# Refining a nanobody against a bacterial lipoprotein

The starting design was a 118-residue nanobody that sat against strands and adjoining loops of its target, a putative type VI secretion system (T6SS) immunity periplasmic lipoprotein from Enterobacterales. None of these binders was made or tested; all structures and binding effects are predictions.

Target sequence: MKKHLLLFVPLFLSGCPMGDRINQHPAQAEVINGKLCVFVNQKNVVKNENILNVRIWKGGNNKYVYDKSYAMNPIPLEAGKCIPEISDFNFVSGAIYSITIQTPLNPYKTKFIFNKDGDEVRLEK

Starting nanobody: QVKLEESGGGLVQAGGSLRLSCAASGRSVSSFETGWFRQTPGKERELVAAIERSDGSTHYADSVKGRFTISRDNAKSTVYLQMNSLKPEDTAVYYCAAFENSRITWYWGPGTQVTVSS

The predicted pose of the binder on its target:
């Protein structure tokens, strides 16, 4: 911490005044080999960053149903690669989910209704 | 606000063992990803071991795998580092760290010296 001034600059004075705070980055959700796969397409990756956390919100809840941090075990956000913790999460059929892959500077989000009939998984978007 | 305080450091002969403790006050250790870092003069802090808040999964630096074990006691709001088979290269200041995912905030203890003599 420099003693000279209150630095508005540390955060986002160097960032775009209109863009960085809106959180418009999409993630994708698909069913691959009968399992939910959440990933970020290469075209949507904004910056090379490590994953900071993965969060799952389930409709009707006021808290995340899953909230894993990687701050002390950084892994890179790899474009097109399924997030294993999301694929292994036990989703409830008929529920709405919102999933965030957060990097230090950028969130990547997707939303869907999860449906499972026997072994068949389907997503409604 | 959480406050972290390490204890259990000291001088030990190579091959010996130490157990570090990190007591968290103000808020429960169960609210954080917690871990141990170490630093030698002239180098950056390096992760030694971490334990994830929600699922309890652990991660270790390659240099300590099989020798060090991190554990957590939520009732005592304390994180431990059991250090076995100590080597002179383990000599460092060991820092307890906590990361609060909801606030994206790091908390650090003041550190405890570990010295491993040959």
């Amino acid at each position: 911490m420099k003693k000279h001034l209150l630095l508005f600059v540390p955060l986002f004075l160097s960032g775009c005044p209109m863009g960085d705070r809106i959180n418009q980055h999409p993630a994708q959700a698909e069913v691959i080999n009968g399992k939910l796969c959440v990933f970020v397409n290469q075209k949507n990756v904004v910056k090379n960053e490590n994953i900071l956390n993965v969060r799952i919100w389930k409709g009707g809840n006021n808290k995340y149903v899953y909230d894993k941090s990687y701050a002390m075990n950084p892994i890179p956000l790899e474009a097109g690669k399924c997030i294993p913790e999301i694929s292994d999460f036990n989703f409830v059929s008929g529920a709405i989910y919102s999933i965030t892959i957060q990097t230090p500077l950028n969130p990547y989000k997707t939303k869907f209704i999860f449906n499972k009939d026997g072994d068949e998984v389907r997503l409604e978007k | 606000q959480v406050k972290l305080e390490e204890s259990g450091g000291g001088l030990v002969q190579a091959g010996g063992s130490l157990r570090l403790s990190c007591a968290a006050s103000g808020r429960s250790v169960s609210s954080f990803e917690t871990g141990w870092f170490r630093q030698t003069p002239g180098k950056e802090r390096e992760l030694v071991a971490a334990i994830e808040r929600s699922d309890g999964s652990t991660h270790y630096a390659d240099s300590v795998k099989g020798r060090f074990t991190i554990s957590r006691d939520n009732a005592k709001s304390t994180v431990y580092l059991q250090m076995n088979s100590l080597k002179p290269e383990d000599t460092a200041v060991y820092y307890c760290a906590a990361f609060e995912n909801s606030r994206i905030t790091w908390y650090w203890g003041p550190g405890t010296q570990v010295t491993v003599s040959s």

Numbering runs sequentially along each chain, without an antibody scheme. Residues belong to the binder unless marked as the target's.

The target's Met72 lay among framework residues Phe37 and Leu47 and residues from all three binding loops (CDRs), including Ala50 and Trp106. In CDR1, Glu33 hydrogen-bonded to target Ser69. In CDR2, Arg53 and Asp55 formed salt bridges with target Asp67 and Lys68, respectively. In CDR3, Phe99 rested against target Leu52 and Ala71.

## Design 1: T34L+H59D+W106Y

Thr34 in CDR1 only grazed target Met72, His59 in CDR2 lay against target Asn73, and Trp106 covered target Ala71 and Met72. The computed call against the start was better binding, so this became the running best.

Tyr106 kept contact with target Ala71 and hydrogen-bonded to its backbone. Leu34 remained marginal, and Asp59 had no stable partner. Elsewhere, Glu52, Ser54 and Ala97 settled against target Ser69, Asp67 and Met72, respectively, while Glu33 lost its hydrogen bonds to the target. Tyrosine's pairing of a ring with a hydroxyl may suit this loop, although its contribution was not isolated.

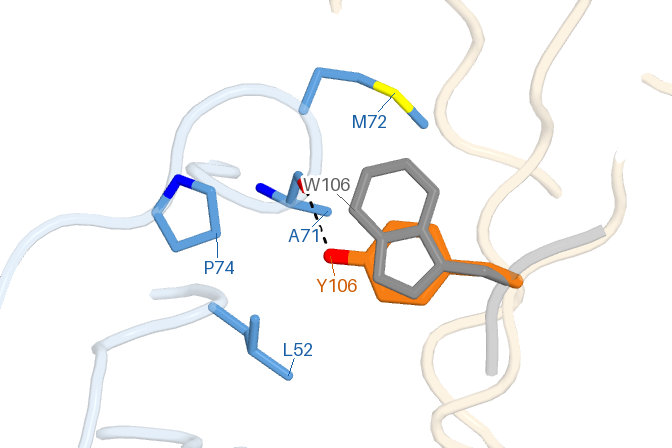
W106Y near target Ala71 and Met72, with the old side chain gray, the new one orange and target residues blue. Throughout, dashed lines are the polar contacts of just the one model drawn; the discussion ignores those that don't recur across predictions.

## Design 2: G35E+N101F+Y106M

Gly35 in CDR1 brushed target Met72, Asn101 in CDR3 hydrogen-bonded to target Asn53, and Tyr106 bonded to the backbone of target Ala71. With these changes, the nanobody was predicted to bind far less strongly than the running best.

It could not be placed reliably, so its contacts were unknown. Glutamate may have put a charge in the nonpolar surroundings of target Met72, and methionine lacks tyrosine's hydroxyl.

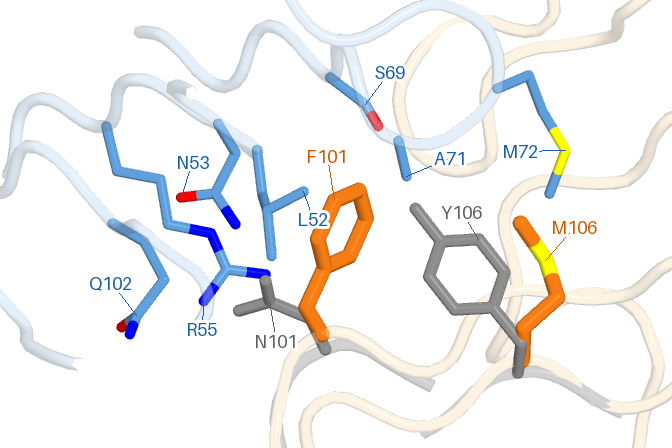
N101F+Y106M near target Asn53, Arg55 and Ala71.

## Design 3: L34I+A97W

Leu34 scarcely reached target Met72, while Ala97, at the base of CDR3, sat directly against it. Versus the running best, this pair bound far worse in the prediction.

No dependable binding arrangement emerged. A plausible reason is that tryptophan was too large for the space alanine had occupied.

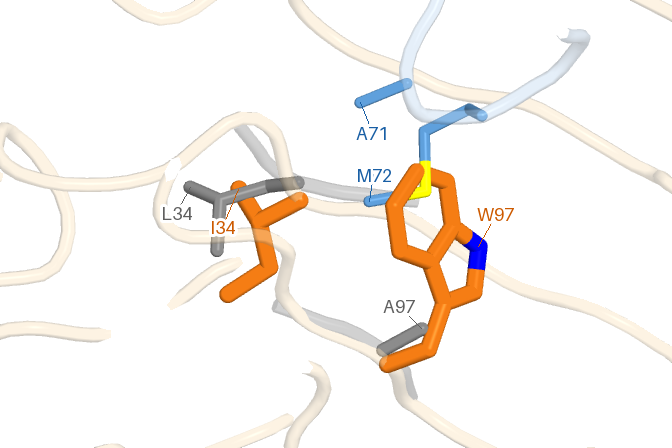
L34I+A97W near target Ala71 and Met72.

## Design 4: L34E+Y106F

Leu34 lay at the fringe of target Met72, and Tyr106 both touched and hydrogen-bonded to target Ala71. The computed call was much worse binding than the running best.

The complex was too uncertain to interpret. Phenylalanine keeps the ring but drops the hydroxyl. Position 34 usually faces a nanobody's core, where a charge is costly, so either change could have been responsible.

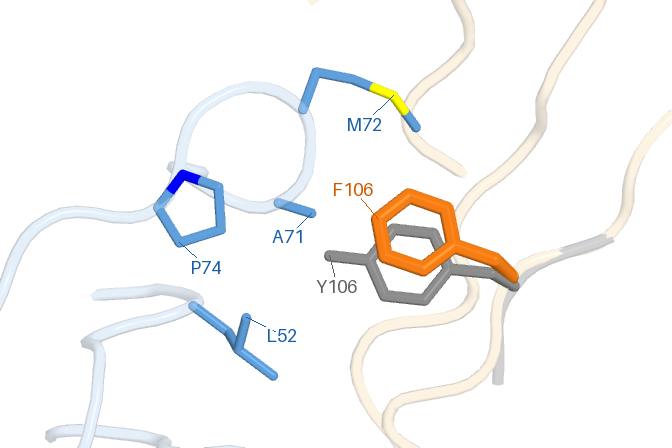
Y106F near target Ala71, Met72 and Pro74.

## Design 5: G35W+R53K

Gly35 made only glancing contact with target Met72. Arg53 formed a salt bridge with target Asp67 but also lay near the like-charged target Arg55. Changed this way, the binder was expected to hold far more weakly than the running best.

Its position was unresolved. Tryptophan may have crowded target Met72, and lysine, though still positive, cannot reproduce arginine's hydrogen-bonding geometry.

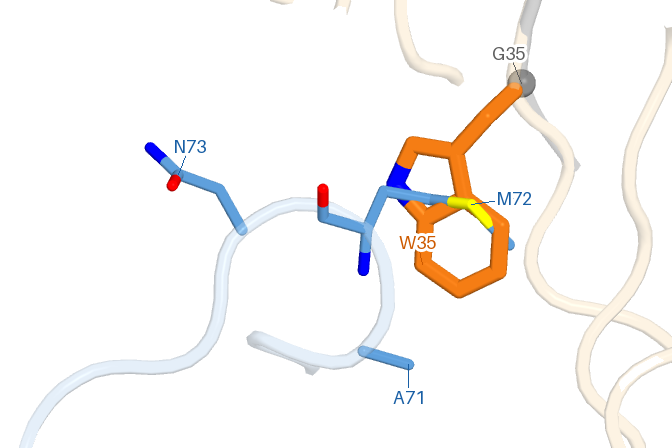
G35W near target Ala71, Met72 and Asn73.

## Design 6: L34I+A97T

Both old residues neighbored target Met72, Leu34 loosely and Ala97 closely. Versus the running best, predicted binding was worse, and Design 1 stayed in place.

Ile34 and Thr97 kept those contacts. Glu33 traded packing against target Ser69 for a hydrogen bond to it and touched target Met72, while Ser54 lost its contact with target Asp67. These shifts did not clearly explain the decline. Design 3 shared L34I and fell further, suggesting that position 97 tolerated threonine better than tryptophan.

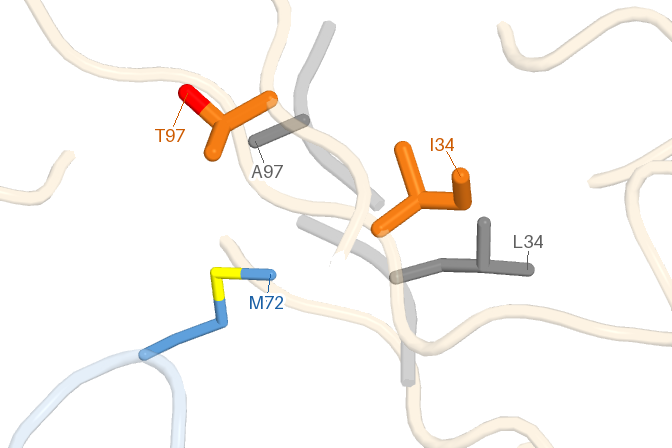
L34I+A97T beside target Met72.

## Design 7: E33D+E52Y

Glu33 rested against target Ser69 and Ala71, while Glu52 in CDR2 touched target Ser69 and hydrogen-bonded to its backbone. The computed call was better binding, making this the new running best.

Asp33 hydrogen-bonded to target Ser69 and touched target Met72. Tyr52 gave up the backbone bond but spread across target Ser69, Tyr70 and Met72. The shorter acid may have been better placed for its bond, or the ring's broad surface may have helped.

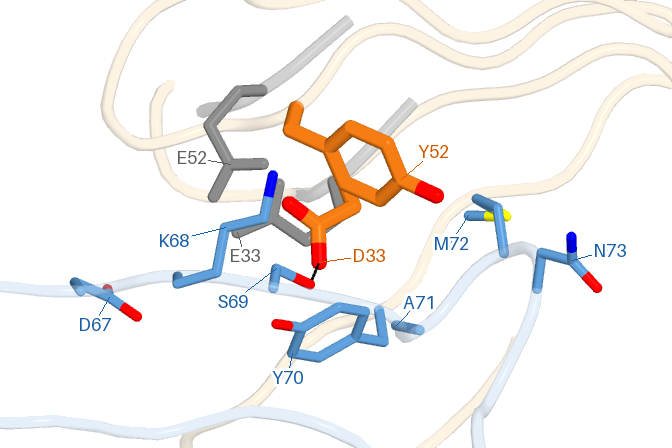
E33D+E52Y near target Ser69, Tyr70 and Met72.

## Design 8: L34P+A50G+I104V

Leu34 skimmed target Met72, Ala50 pressed against it, and Ile104 in CDR3 lay on target Gln102 and Pro104. With these changes, modelled binding was far weaker than for the running best.

No trustworthy placement was found. Proline can disrupt a strand, while glycine and valine both trim nonpolar surface, so several causes were possible.

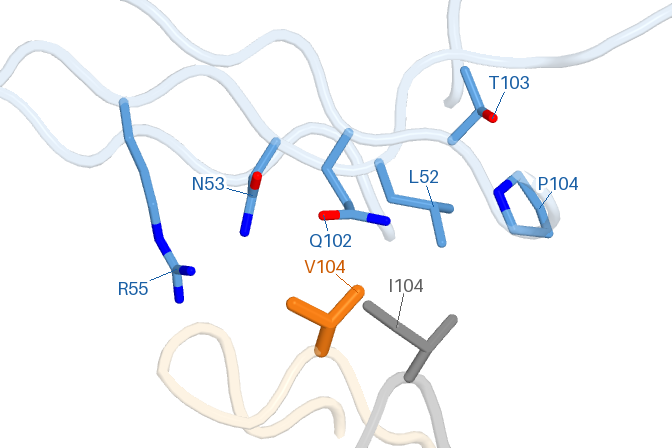
I104V near target Gln102 and Pro104.

## Design 9: G35F+Y52L

Gly35 hardly met target Met72, whereas Tyr52 covered target Ser69, Tyr70 and Met72. Versus the running best, this design was predicted to bind far worse.

Its contacts could not be assigned. Every replacement of Gly35 had now accompanied a large drop, hinting at little room there, though none was tried alone.

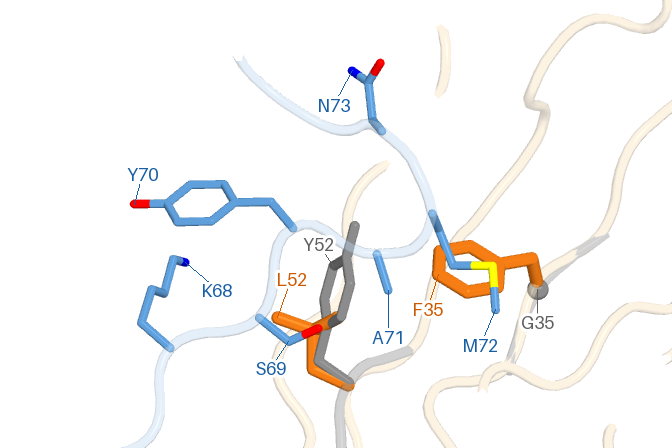
G35F+Y52L near target Ser69, Tyr70 and Met72.

## Design 10: Y52I+R53A

Tyr52 lay across target Ser69, Tyr70 and Met72. Arg53 paired with target Asp67 and hydrogen-bonded to target Ser69. The computed call was far worse binding than the running best.

Ile52 reached only target Ser69, and Ala53 made no lasting contact. Losing the salt bridge together with the ring's coverage probably accounted for the fall.

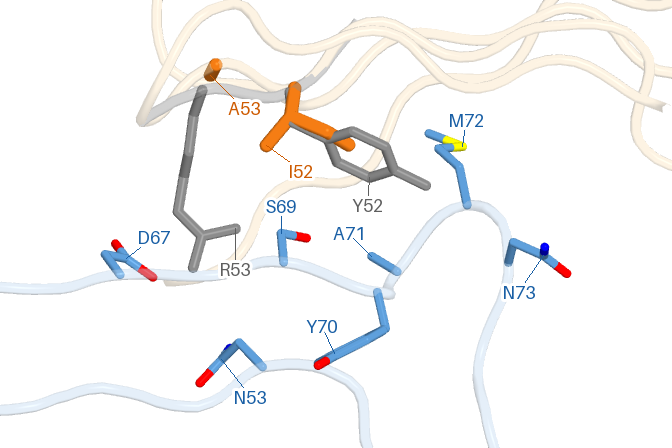
Y52I+R53A near target Asp67, Ser69 and Tyr70.

## Design 11: S31E+Y52I+S54E

Ser31 in CDR1 had no regular partner, Tyr52 spanned target Ser69, Tyr70 and Met72, and Ser54 hydrogen-bonded to the side chain and backbone of target Asp67. So changed, the nanobody was expected to bind much less strongly than the running best.

It found no convincing position. Glu54 may have been repelled by target Asp67, and Y52I again removed the ring.

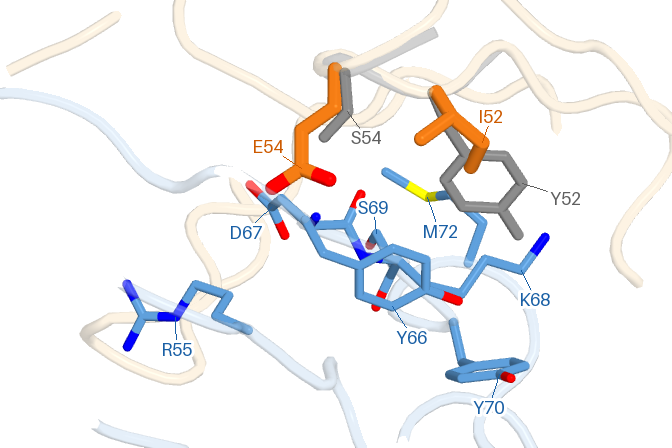
Y52I+S54E near target Asp67, Lys68 and Ser69.

## Design 12: Y52I+S54E+Y106F

Tyr52 covered the patch around target Ser69, while Ser54 and Tyr106 hydrogen-bonded to target Asp67 and Ala71, respectively. Versus the running best, computed binding was far worse.

Again, the arrangement was uncertain. Sharing Y52I+S54E with Design 11 made that pair a suspect, but the missing hydroxyl at 106 could also have mattered.

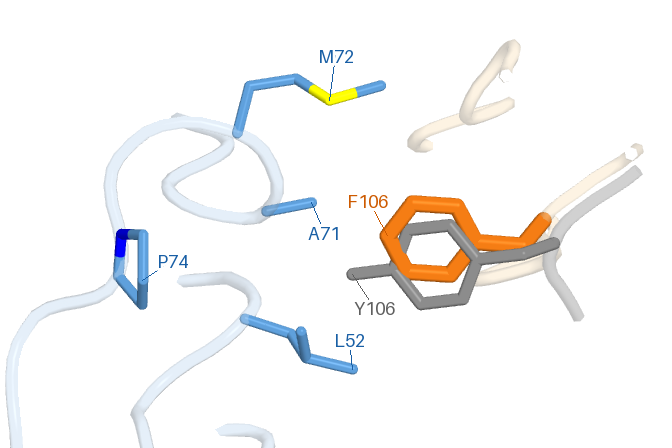
Y106F near target Leu52, Ala71 and Met72.

## Design 13: Y52E+N101L

Tyr52 leaned on target Ser69, Tyr70 and Met72, and Asn101 hydrogen-bonded to target Asn53. The computed call was better binding, and this design replaced the running best.

The restored Glu52 lay along target Lys68 and Ser69, forming a salt bridge with the lysine and a hydrogen bond to the serine's backbone. Leu101 nestled against target Asn53, Arg55 and Gln102, while Asp33 lost touch with target Met72. Polar side chains contain carbon segments that leucine can cover, which may have outweighed the lost asparagine bond. The salt bridge could equally have contributed.

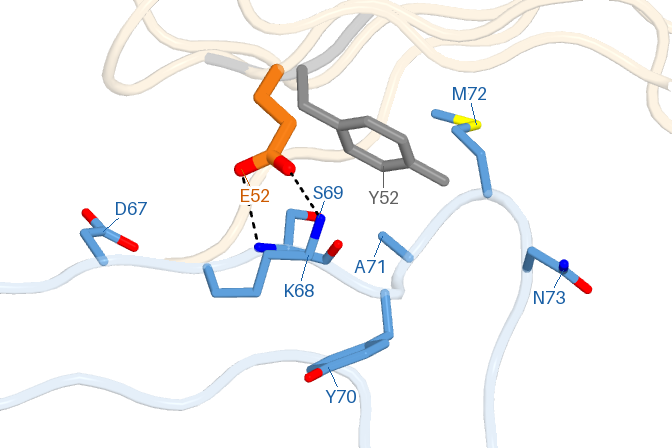
Y52E near target Lys68 and Ser69.

## Design 14: L34P+F99M

Leu34 was just within reach of target Met72, and Phe99 rested on target Leu52 and Ala71. With this pair, the binder was predicted to hold far less tightly than the running best.

No reliable complex emerged. Proline may have distorted the backbone, as suspected in Design 8, and flexible methionine may have been a poor substitute for a flat ring.

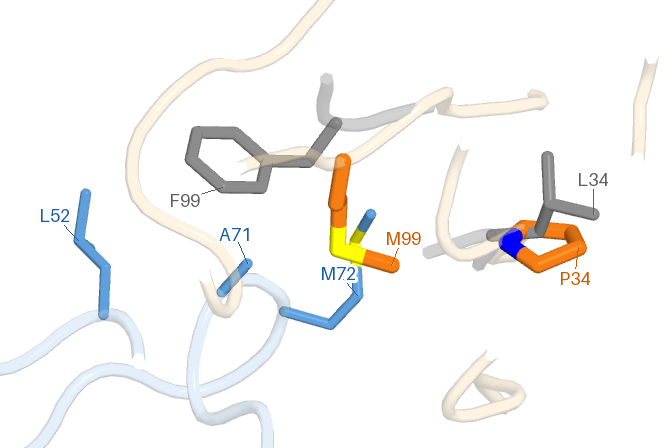
L34P+F99M near target Leu52, Ala71 and Met72.

## Design 15: D33Q+I104G

Asp33 hydrogen-bonded to target Ser69, and Ile104 contacted target Gln102 and Pro104. Versus the running best, modelled binding was much worse.

The nanobody's placement was unclear. Glutamine removed the charge at 33 and glycine removed the side chain at 104, and either loss might have loosened the interface.

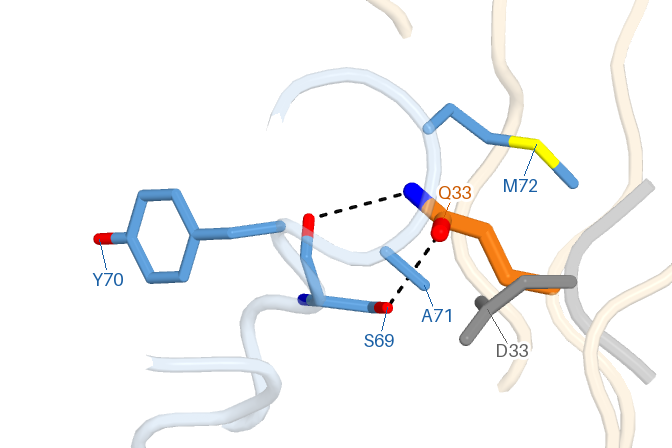
D33Q near target Ser69 and Met72.

## What the predictions favor

The overall best was Design 13, carrying E33D+T34L+H59D+N101L+W106Y. Its interface was modelled with confidence, and its predicted binding was far better than the starting design's.

Final nanobody: QVKLEESGGGLVQAGGSLRLSCAASGRSVSSFDLGWFRQTPGKERELVAAIERSDGSTDYADSVKGRFTISRDNAKSTVYLQMNSLKPEDTAVYYCAAFELSRITYYWGPGTQVTVSS

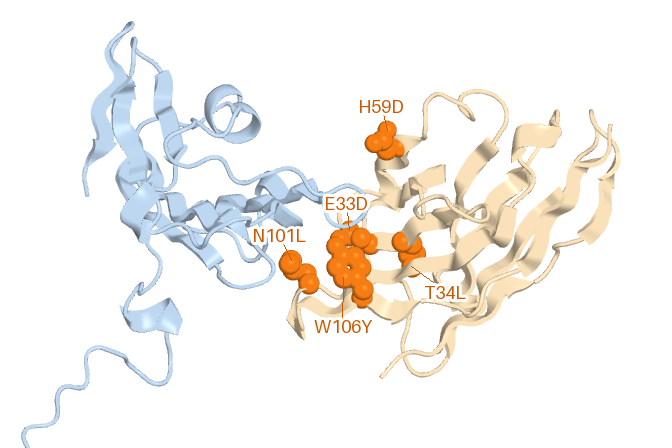
The whole final complex, with the target pale blue, the binder pale orange and side chains that differ from the start as orange spheres.

The predictions favor a nonpolar cradle for target Met72, built from Phe37, Leu47, Ala50 and Ala97, with glycine kept at 35. Beside it, they favor polar partners: Arg53 and Ser54 for target Asp67, Glu52 for target Lys68, and Asp33 for target Ser69. Tyrosine also served at 52. In CDR3, they favor hydrophobic side chains at 99, 101 and 104, with Tyr106 bonding to the backbone of target Ala71.

Because changes always came in groups, the warnings are inferences. The predictions argue against added bulk at 35 or 97, proline or an acid at 34, leucine or isoleucine at 52, and an acid at 54. They also discourage replacing Arg53, shrinking Ile104 or removing the hydroxyl of Tyr106.